# Substitutions in a nanobody designed against a Bacteroidota inorganic diphosphatase

Target, the diphosphatase (possibly one domain of it): MINPWHDVSIGPNSPEYVTGVIEIPKGSKGKYELDKESGMLLLDRVLFSAVHYPANYGFIPQTFCEDHDPLDILIISQIDIPSMTLVKAKVIGVMRMIDGGEADDKIIAVAADDQSVNYYEDISELPPHLMKETHRFFRGL

Starting nanobody: EVQLVESGGGVVQPGGSLRLSCVASRIIVEDAIMAWYRQTPGNQRDWLATIYPGGHLLYADSVKGRFTVSRDNAKNTVYLQMNSLRPEDTALYYCRDVLGNYWGQGTLVTVSS

Here is the predicted structure of the unmutated complex.
């Protein structure tokens, strides 16, 4: 079984561009997580609220932090990207969060091949309300 | 005005080790995406490794297993531990605040017998 955490190539040799593996498409009410033992997605839960994932959500393979999961990434695109899709992503910022006293940071990126968003260079260039709504979404989970 | 100062470069024999330091001011390295690069004459700077705010690390294939990035947040310093050095590792080494696009002036590493 291929394990996307470790077996997927990291892609380009630039810190501005990374490979993201999508777990949860934009607009999903399902919270999917990669099951590291099986390499398959596990449905962790269905969201109760009227809110949906505000962007495509997943992880950057081969990112190390001791015994912790790979680094989380939100990939902004005009489309809902299916789970288990590899995406070349341009990093434009970091959403810093604290959950339970520990850092729960998320990399903010745009899909590099999506011309509707790939001109953004920095998180401050996004529509002003987007990051506020995104931050609120994750605090409410 | 962000300032990044690399140090720890020098001359070392093949198979040797060096530890580079990057001391930052006017940014907090814990909050930044910090990266190490190197440059040989006549070439573009090559990315080597990244450390993310949460402590996650990402390495270029060319240095995996030989180089290790670490960080001391109390000293606002990022480190590059370089082991099993080879002559092709001879270069000027830079640290960078990736999103702020600030670079240090570099520290020279020479690997020769």
């Amino acid at each position: 079984m291929i394990n996307p955490w470790h077996d997927v190539s990291i892609g380009p040799n630039s810190p501005e561009y990374v490979t993201g593996v999508i777990e949860i498409p934009k607009g999903s009410k399902g919270k999917y997580e990669l099951d590291k033992e099986s390499g398959m997605l596990l449905l962790d839960r269905v969201l109760f609220s009227a809110v949906h994932y505000p962007a495509n959500y997943g992880f950057i393979p081969q990112t190390f932090c001791e015994d912790h999961d790979p680094l989380d990434i939100l990939i902004i695109s005009q489309i809902d990207i299916p789970s288990m899709t590899l995406v070349k992503a341009k990093v434009i910022g970091v959403m810093r969060m604290i959950d339970g006293g520990e850092a729960d940071d998320k990399i903010i990126a745009v899909a590099a091949d999506d011309q509707s968003v790939n001109y953004y260079e920095d998180i401050s260039e996004l529509p002003p309300h987007l990051m506020k709504e995104t931050h609120r979404f994750f605090r409410g989970l | 005005e962000v300032q990044l100062v690399e140090s720890g470069g020098g001359v070392v024999q093949p198979g040797g080790s060096l530890r580079l330091s990057c001391v930052a001011s006017r940014i907090i390295v814990e909050d930044a995406i910090m990266a190490w690069y190197r440059q040989t004459p006549g070439n573009q700077r090559d990315w080597l490794a990244t450390i993310y705010p949460g402590g996650h690390l990402l390495y270029a294939d060319s240095v995996k297993g030989r180089f290790t990035v670490s960080r001391d947040n109390a000293k606002n310093t990022v480190y590059l531990q370089m082991n099993s050095l080879r002559p092709e590792d001879t270069a000027l080494y830079y640290c960078r605040d990736v999103l702020g696009n600030y670079w240090g002036q570099g520290t020279l590493v020479t690997v020769s017998s």

The target site combined strand residues (Val91 to Val94, Ile107) with loops carrying Ile10, Pro15, Glu16, Gln62 to Cys65, Asp69 to Leu71, Arg96 and Asp105. Much of it was nonpolar, with scattered charges. Numbering runs sequentially along each chain, without an antibody scheme, and both chains have an Arg96.

All structures and binding outcomes here were computed, with no experiment behind them. Each variant was built from the current lead, initially the starting nanobody, and compared with it.

## I33V/V98G

The binder's Ile33 (CDR1) rested on target Val94, and its Val98 (CDR3) on target Pro15 and Glu16. The I33V/V98G variant was predicted to lose affinity. Val33 lay against target Pro15 instead, while Gly98 only grazed its former partners. Both substitutions removed nonpolar bulk, which probably loosened the fit.

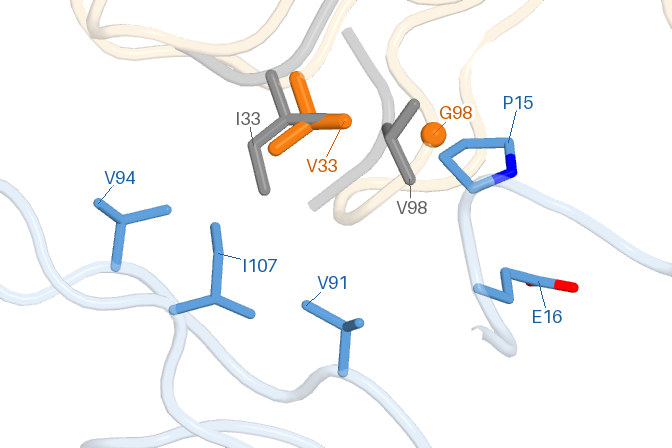
I33V/V98G near target Pro15, Glu16 and Val94, with old side chains in gray, new ones in orange and target residues in blue. Dashes in these pictures mark polar contacts in a single prediction; some don't hold up in repeat predictions, and the text doesn't count them.

## A32L/G54P

Binder Ala32 (CDR1) had no steady partner, and Gly54 (CDR2) only brushed target Cys65 and Asp105. The model suggested that A32L/G54P enhanced recognition, and it became the current lead. Pro54 settled against target Ala103 and Asp105, while Leu32 stayed out of steady contact. Proline may have helped by adding surface and stiffening the loop, though an indirect effect of leucine was also possible.

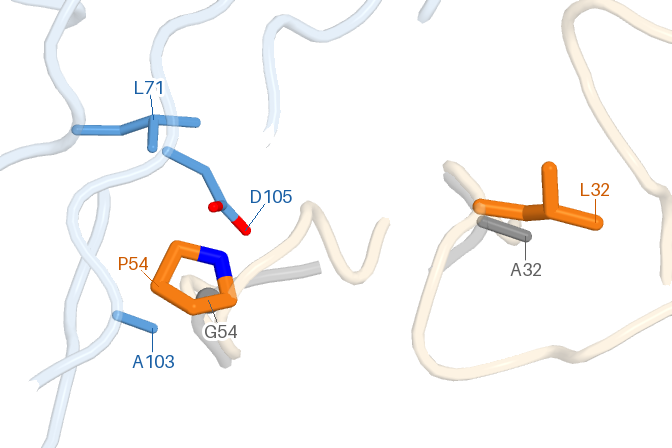
A32L/G54P with target Leu71, Ala103 and Asp105.

## T50L/L57F/L99P

In CDR2, Thr50 touched target Pro15 and Leu57 made a backbone hydrogen bond with target Phe64. In CDR3, Leu99 covered target Val91 and Gly93. This variant was expected to bind far more weakly than the current lead. Leu50 kept its partner and Phe57 added packing on target Phe64, but Pro99 had no steady contact. Uncovering the nonpolar strand was one plausible cost.

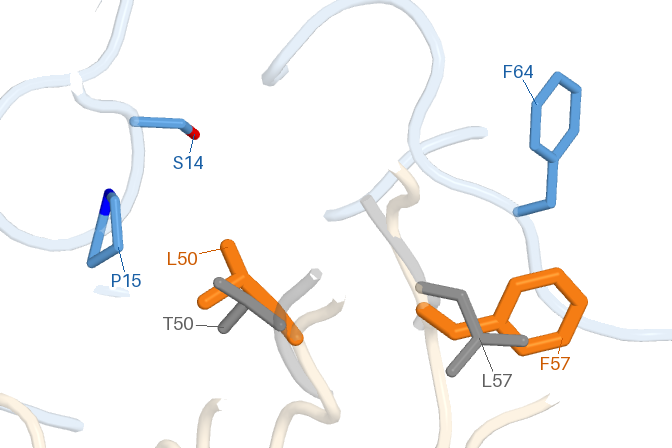
T50L and L57F with target Ser14, Pro15 and Phe64.

## D31T/G55S/V98G

Binder Asp31 (CDR1) formed a salt bridge with target Arg96, Gly55 (CDR2) skimmed target Phe64 and Cys65, and Val98 sat on target Pro15 and Glu16. In this variant, predicted recognition was much poorer. Thr31 touched the arginine without pairing charges, Ser55 added little, and Gly98 hardly reached the target. New hydrogen bonds to target Ser14 apparently did not compensate, and glycine at 98 had now accompanied a loss twice.

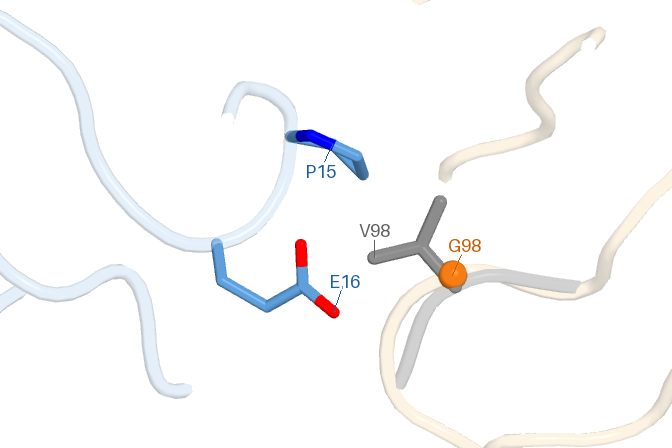
V98G beside target Pro15 and Glu16.

## P53I/H56S

In CDR2, Pro53 leaned on target Val94. His56 nestled among target Thr63, Phe64, Cys65, Pro70 and Leu71 and hydrogen-bonded to the target's Asp69 backbone. The variant suffered a large loss of predicted affinity. Ile53 reached target Val94 and Arg96, but Ser56 retained only target Leu71. Serine was probably too short to fill the pocket or reach the backbone.

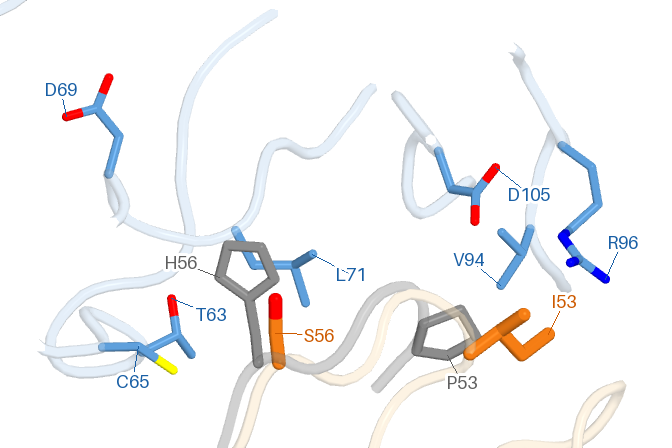
P53I/H56S with target Thr63, Cys65, Asp69, Leu71, Val94 and Arg96.

## D31T/Y52W

Binder Asp31 paired with target Arg96, and Tyr52 (CDR2) lay on target Leu71 and Ile107. The model suggested that D31T/Y52W left recognition about the same, so the lead was kept. Trp52 extended onto target Pro15, Val18 and Val91, while Thr31 gave up the salt bridge. Either that bridge mattered little, or the larger ring made up for it.

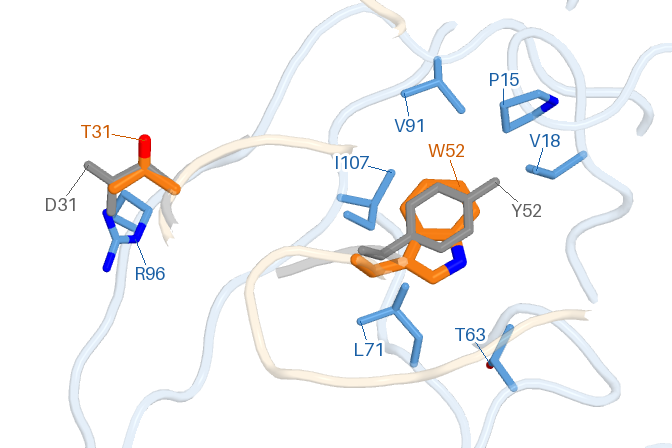
D31T/Y52W with target Pro15, Val18, Leu71, Val91, Arg96 and Ile107.

## D31S/L58W/Y59N

Binder Asp31 held its salt bridge. In CDR2, Leu58 contacted target Ile10, Gln62 and Thr63, and Tyr59 grazed target Ile10. Weaker binding than the current lead was expected for this variant. Ser31 lost the charge pair and Asn59 had no steady partner. Trp58 added target Pro61, but the binder's Trp47, Pro54 and His56 all shed contacts, hinting that the bulky ring displaced its neighbours.

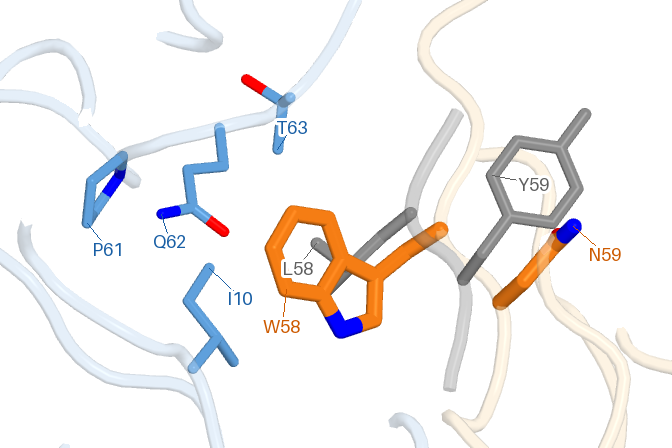
L58W and Y59N with target Ile10, Pro61, Gln62 and Thr63.

## Y52F/L58S

Binder Tyr52 rested on target Leu71 and Ile107, and Leu58 on target Ile10, Gln62 and Thr63. In the Y52F/L58S variant, computed recognition was better, making it the current lead. Ser58 made only light contact, while Phe52 additionally reached target Ile10, Pro15 and Thr63. Dropping the hydroxyl and shrinking the neighbour may together have let the ring settle into this largely nonpolar patch.

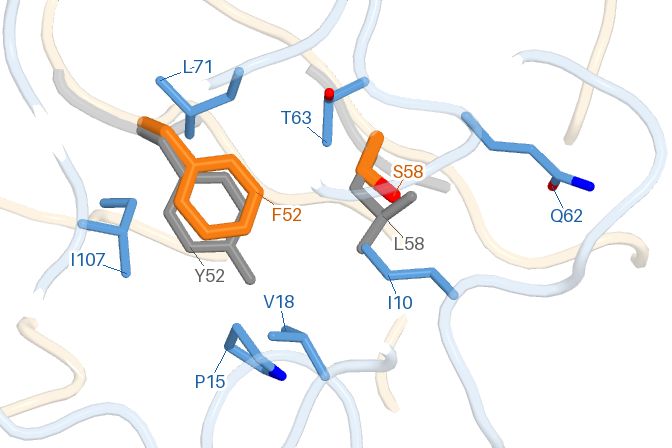
Y52F/L58S with target Ile10, Pro15, Gln62, Thr63, Leu71 and Ile107.

## R96A/L99E

The binder's own Arg96 (CDR3) formed a salt bridge with target Glu16, and Leu99 covered target Val91 and Gly93. This variant was predicted to lose a great deal of affinity and could not be placed reliably on the target. Removing a charge pair and bringing a carboxylate to a nonpolar patch could each have been costly.

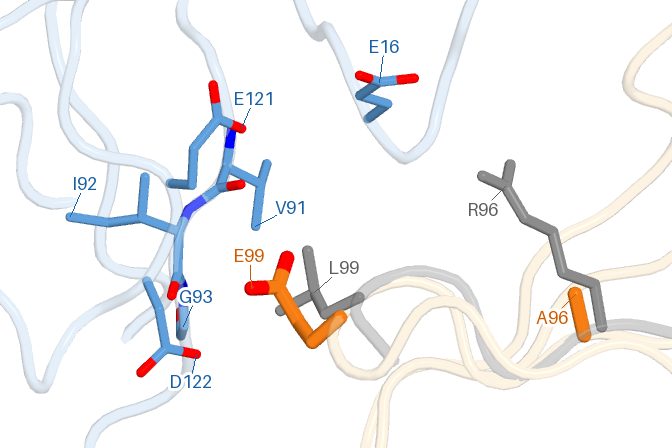
R96A/L99E with target Glu16, Val91, Ile92 and Gly93.

## L32G/S58L/V98A

Binder Leu32 had no steady contact, Ser58 lightly touched target Ile10, Gln62 and Thr63, and Val98 sat on target Pro15. The model suggested that L32G/S58L/V98A severely hindered recognition. Ala98 kept its partner and Gly32 brushed target Arg96. Leu58 regained its old packing, but Phe52 lost target Pro15 and Thr63, consistent with competition for space between the two. Glycine may also have loosened CDR1.

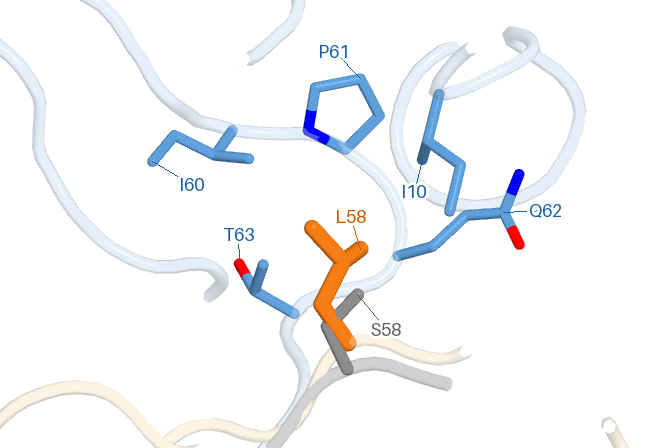
S58L with target Ile10, Pro61, Gln62 and Thr63.

## H56L/V98K

Binder His56 filled its pocket and bonded to the target's Asp69 backbone, while Val98 touched target Pro15. Far weaker binding than the current lead was expected, and no trustworthy arrangement of the complex emerged. Leucine's side chain cannot hydrogen-bond, and lysine was probably a long, charged misfit against proline.

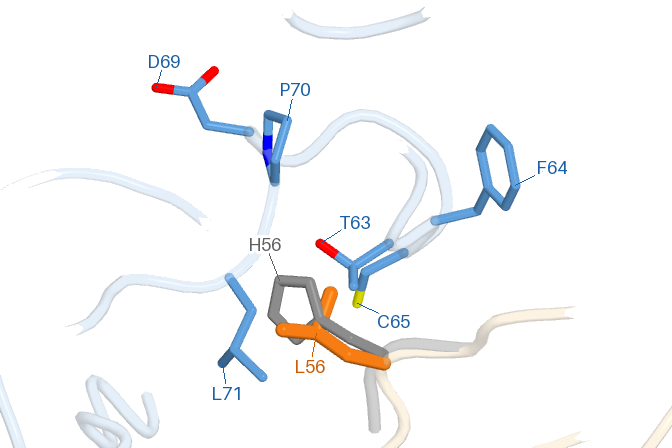
H56L, laid onto the earlier design's pose, with target Thr63, Phe64, Cys65, Asp69, Pro70 and Leu71.

## T50R/V98S

Binder Thr50 and Val98 both rested on target Pro15. In the T50R/V98S variant, modelled recognition was far poorer, and the binder's position was uncertain. A large charged group and a small polar one were presumably poor company for the proline ring.

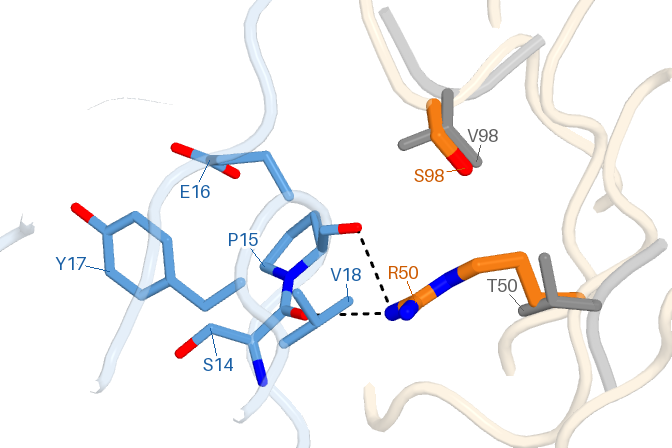
T50R/V98S with target Ser14, Pro15, Glu16, Tyr17 and Val18.

## P54G/L57Y/V98A

Binder Pro54 lay against target Ala103 and Asp105, Leu57 bonded to target Phe64 through the backbone, and Val98 touched target Pro15. The variant gained predicted affinity and became the current lead.

The restored Gly54 made a backbone hydrogen bond to target Asp105, which proline, lacking an amide hydrogen, could not have donated. Tyr57 kept its backbone bond and added packing on target Phe64. Ala98 stayed on target Pro15, now joined by binder Ile33 and Ala35. The gain could not be assigned to one substitution, but proline at 54 was evidently dispensable.

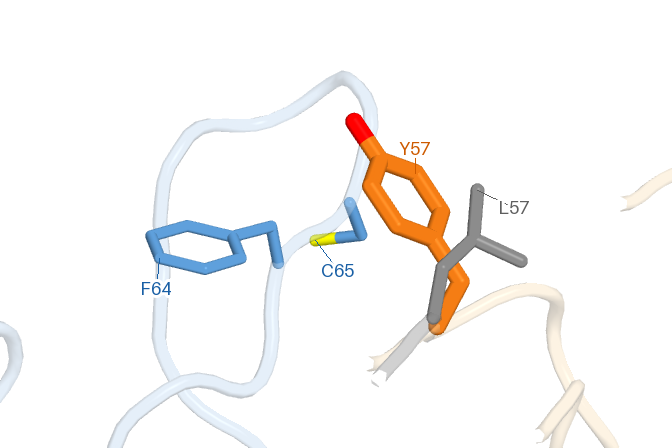
L57Y beside target Phe64 and Cys65.

## I33V/Y57T

Binder Ile33 spanned target Pro15 and Val94, and Tyr57 both packed against and bonded to target Phe64. The model suggested that I33V/Y57T greatly hindered recognition, and gave no dependable placement. Shortening side chains at two separate patches probably removed too much contact. Valine at 33 had also appeared in an earlier loss.

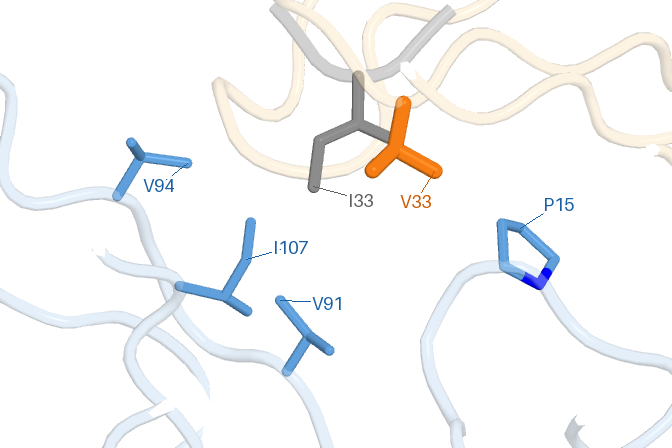
I33V with target Pro15, Val91, Val94 and Ile107.

## Y57L/R96K/L99I

Binder Tyr57 lay on target Phe64, binder Arg96 paired with target Glu16, and Leu99 touched target Val91. This variant was expected to bind much more weakly than the current lead. Ile99 kept its partner, but Leu57 retained only the backbone bond, and Lys96 scarcely reached the glutamate. Binder Ser58 also lost a hydrogen bond to the target's Gln62 backbone. Positive charge alone seemed unable to replace arginine's reach and forked tip.

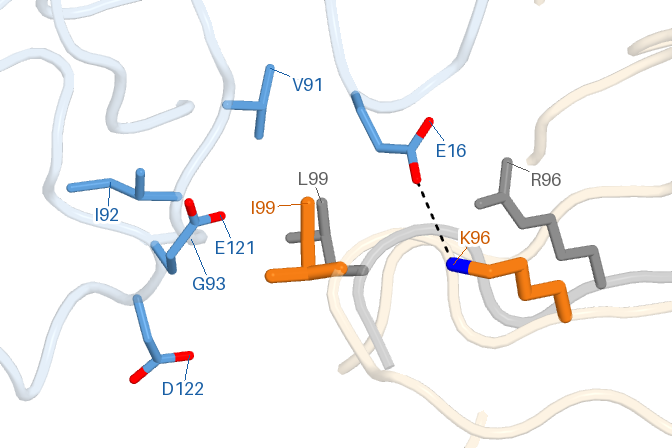
R96K and L99I with target Glu16, Val91, Ile92 and Gly93.

## Y57F/S58A

Binder Tyr57 engaged target Phe64, and Ser58 hydrogen-bonded to the target's Gln62 backbone. In the Y57F/S58A variant, predicted recognition was poorer. Phe57 preserved both the packing and the backbone bond, whereas Ala58 only skimmed the surface. The missing serine hydroxyl was the likelier cause, though tyrosine's hydroxyl went with it.

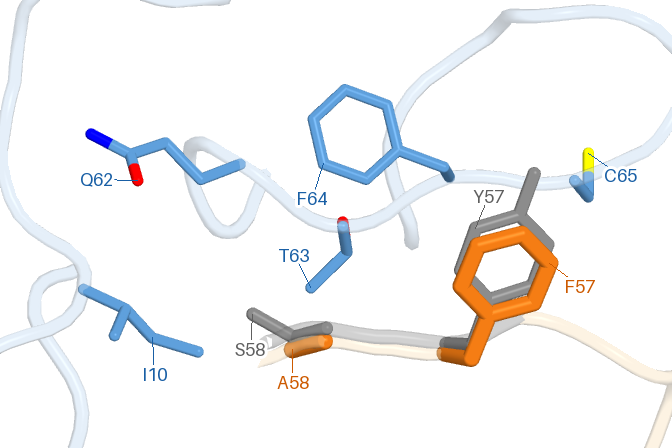
Y57F/S58A with target Ile10, Gln62, Thr63, Phe64 and Cys65.

## G55F/H56F

Binder Gly55 grazed target Phe64 and Cys65, and His56 now bonded to the backbones of target Asp69 and Leu71 from its pocket. The variant was predicted to lose affinity. Phe55 added little contact. Phe56 kept the packing but not the hydrogen bonds, and binder Gly54 lost its bond to target Asp105. Filling the pocket apparently met only part of its needs.

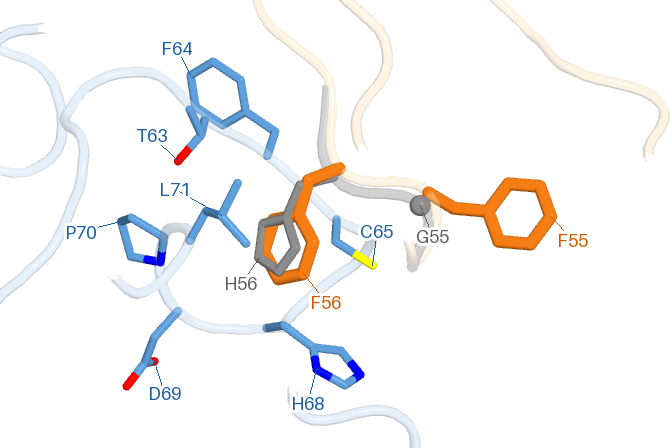
G55F/H56F with target Thr63, Phe64, Cys65, Asp69, Pro70 and Leu71.

## The final design and what the target favors

The best design overall: EVQLVESGGGVVQPGGSLRLSCVASRIIVEDLIMAWYRQTPGNQRDWLATIFPGGHYSYADSVKGRFTVSRDNAKNTVYLQMNSLRPEDTALYYCRDALGNYWGQGTLVTVSS

It carried A32L/Y52F/L57Y/L58S/V98A, with position 54 back to glycine. Its interface was modelled confidently, and its predicted binding was far better than that of the starting nanobody.

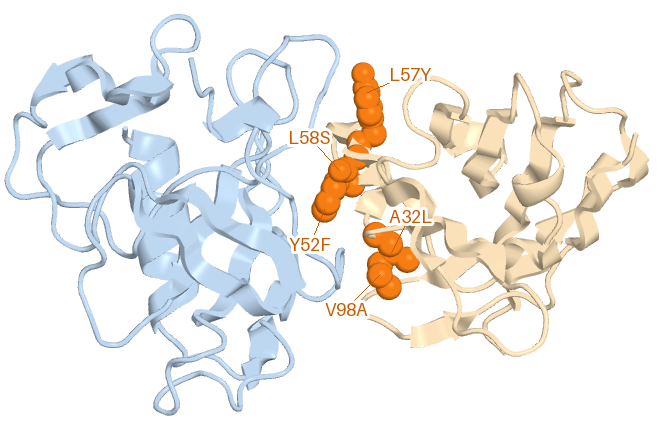
The final complex, with the target in pale blue, the binder in pale orange and side chains that differ from the start as orange spheres.

Since substitutions always came in groups, each preference is an inference. The predictions favored an interface centred on binder CDR2. His56 supplied both a ring for the pocket and hydrogen bonds to the target backbone. Phe52 covered target Leu71 and Ile107, Tyr57 lay on target Phe64, and a small hydroxyl-bearing Ser58 reached the target's Gln62 backbone.

Elsewhere they favored binder Arg96 opposite target Glu16, Leu99 on target Val91, Ile33 across target Pro15 and Val94, and compact, uncharged side chains at 50 and 98. Binder Asp31 kept its salt bridge to target Arg96, although one variant did without it at no net predicted cost.

The predictions argued against replacing binder His56 or Arg96, shortening Ile33, putting bulk at 58 or glycine at 98, and bringing charges against target Pro15 or Val91.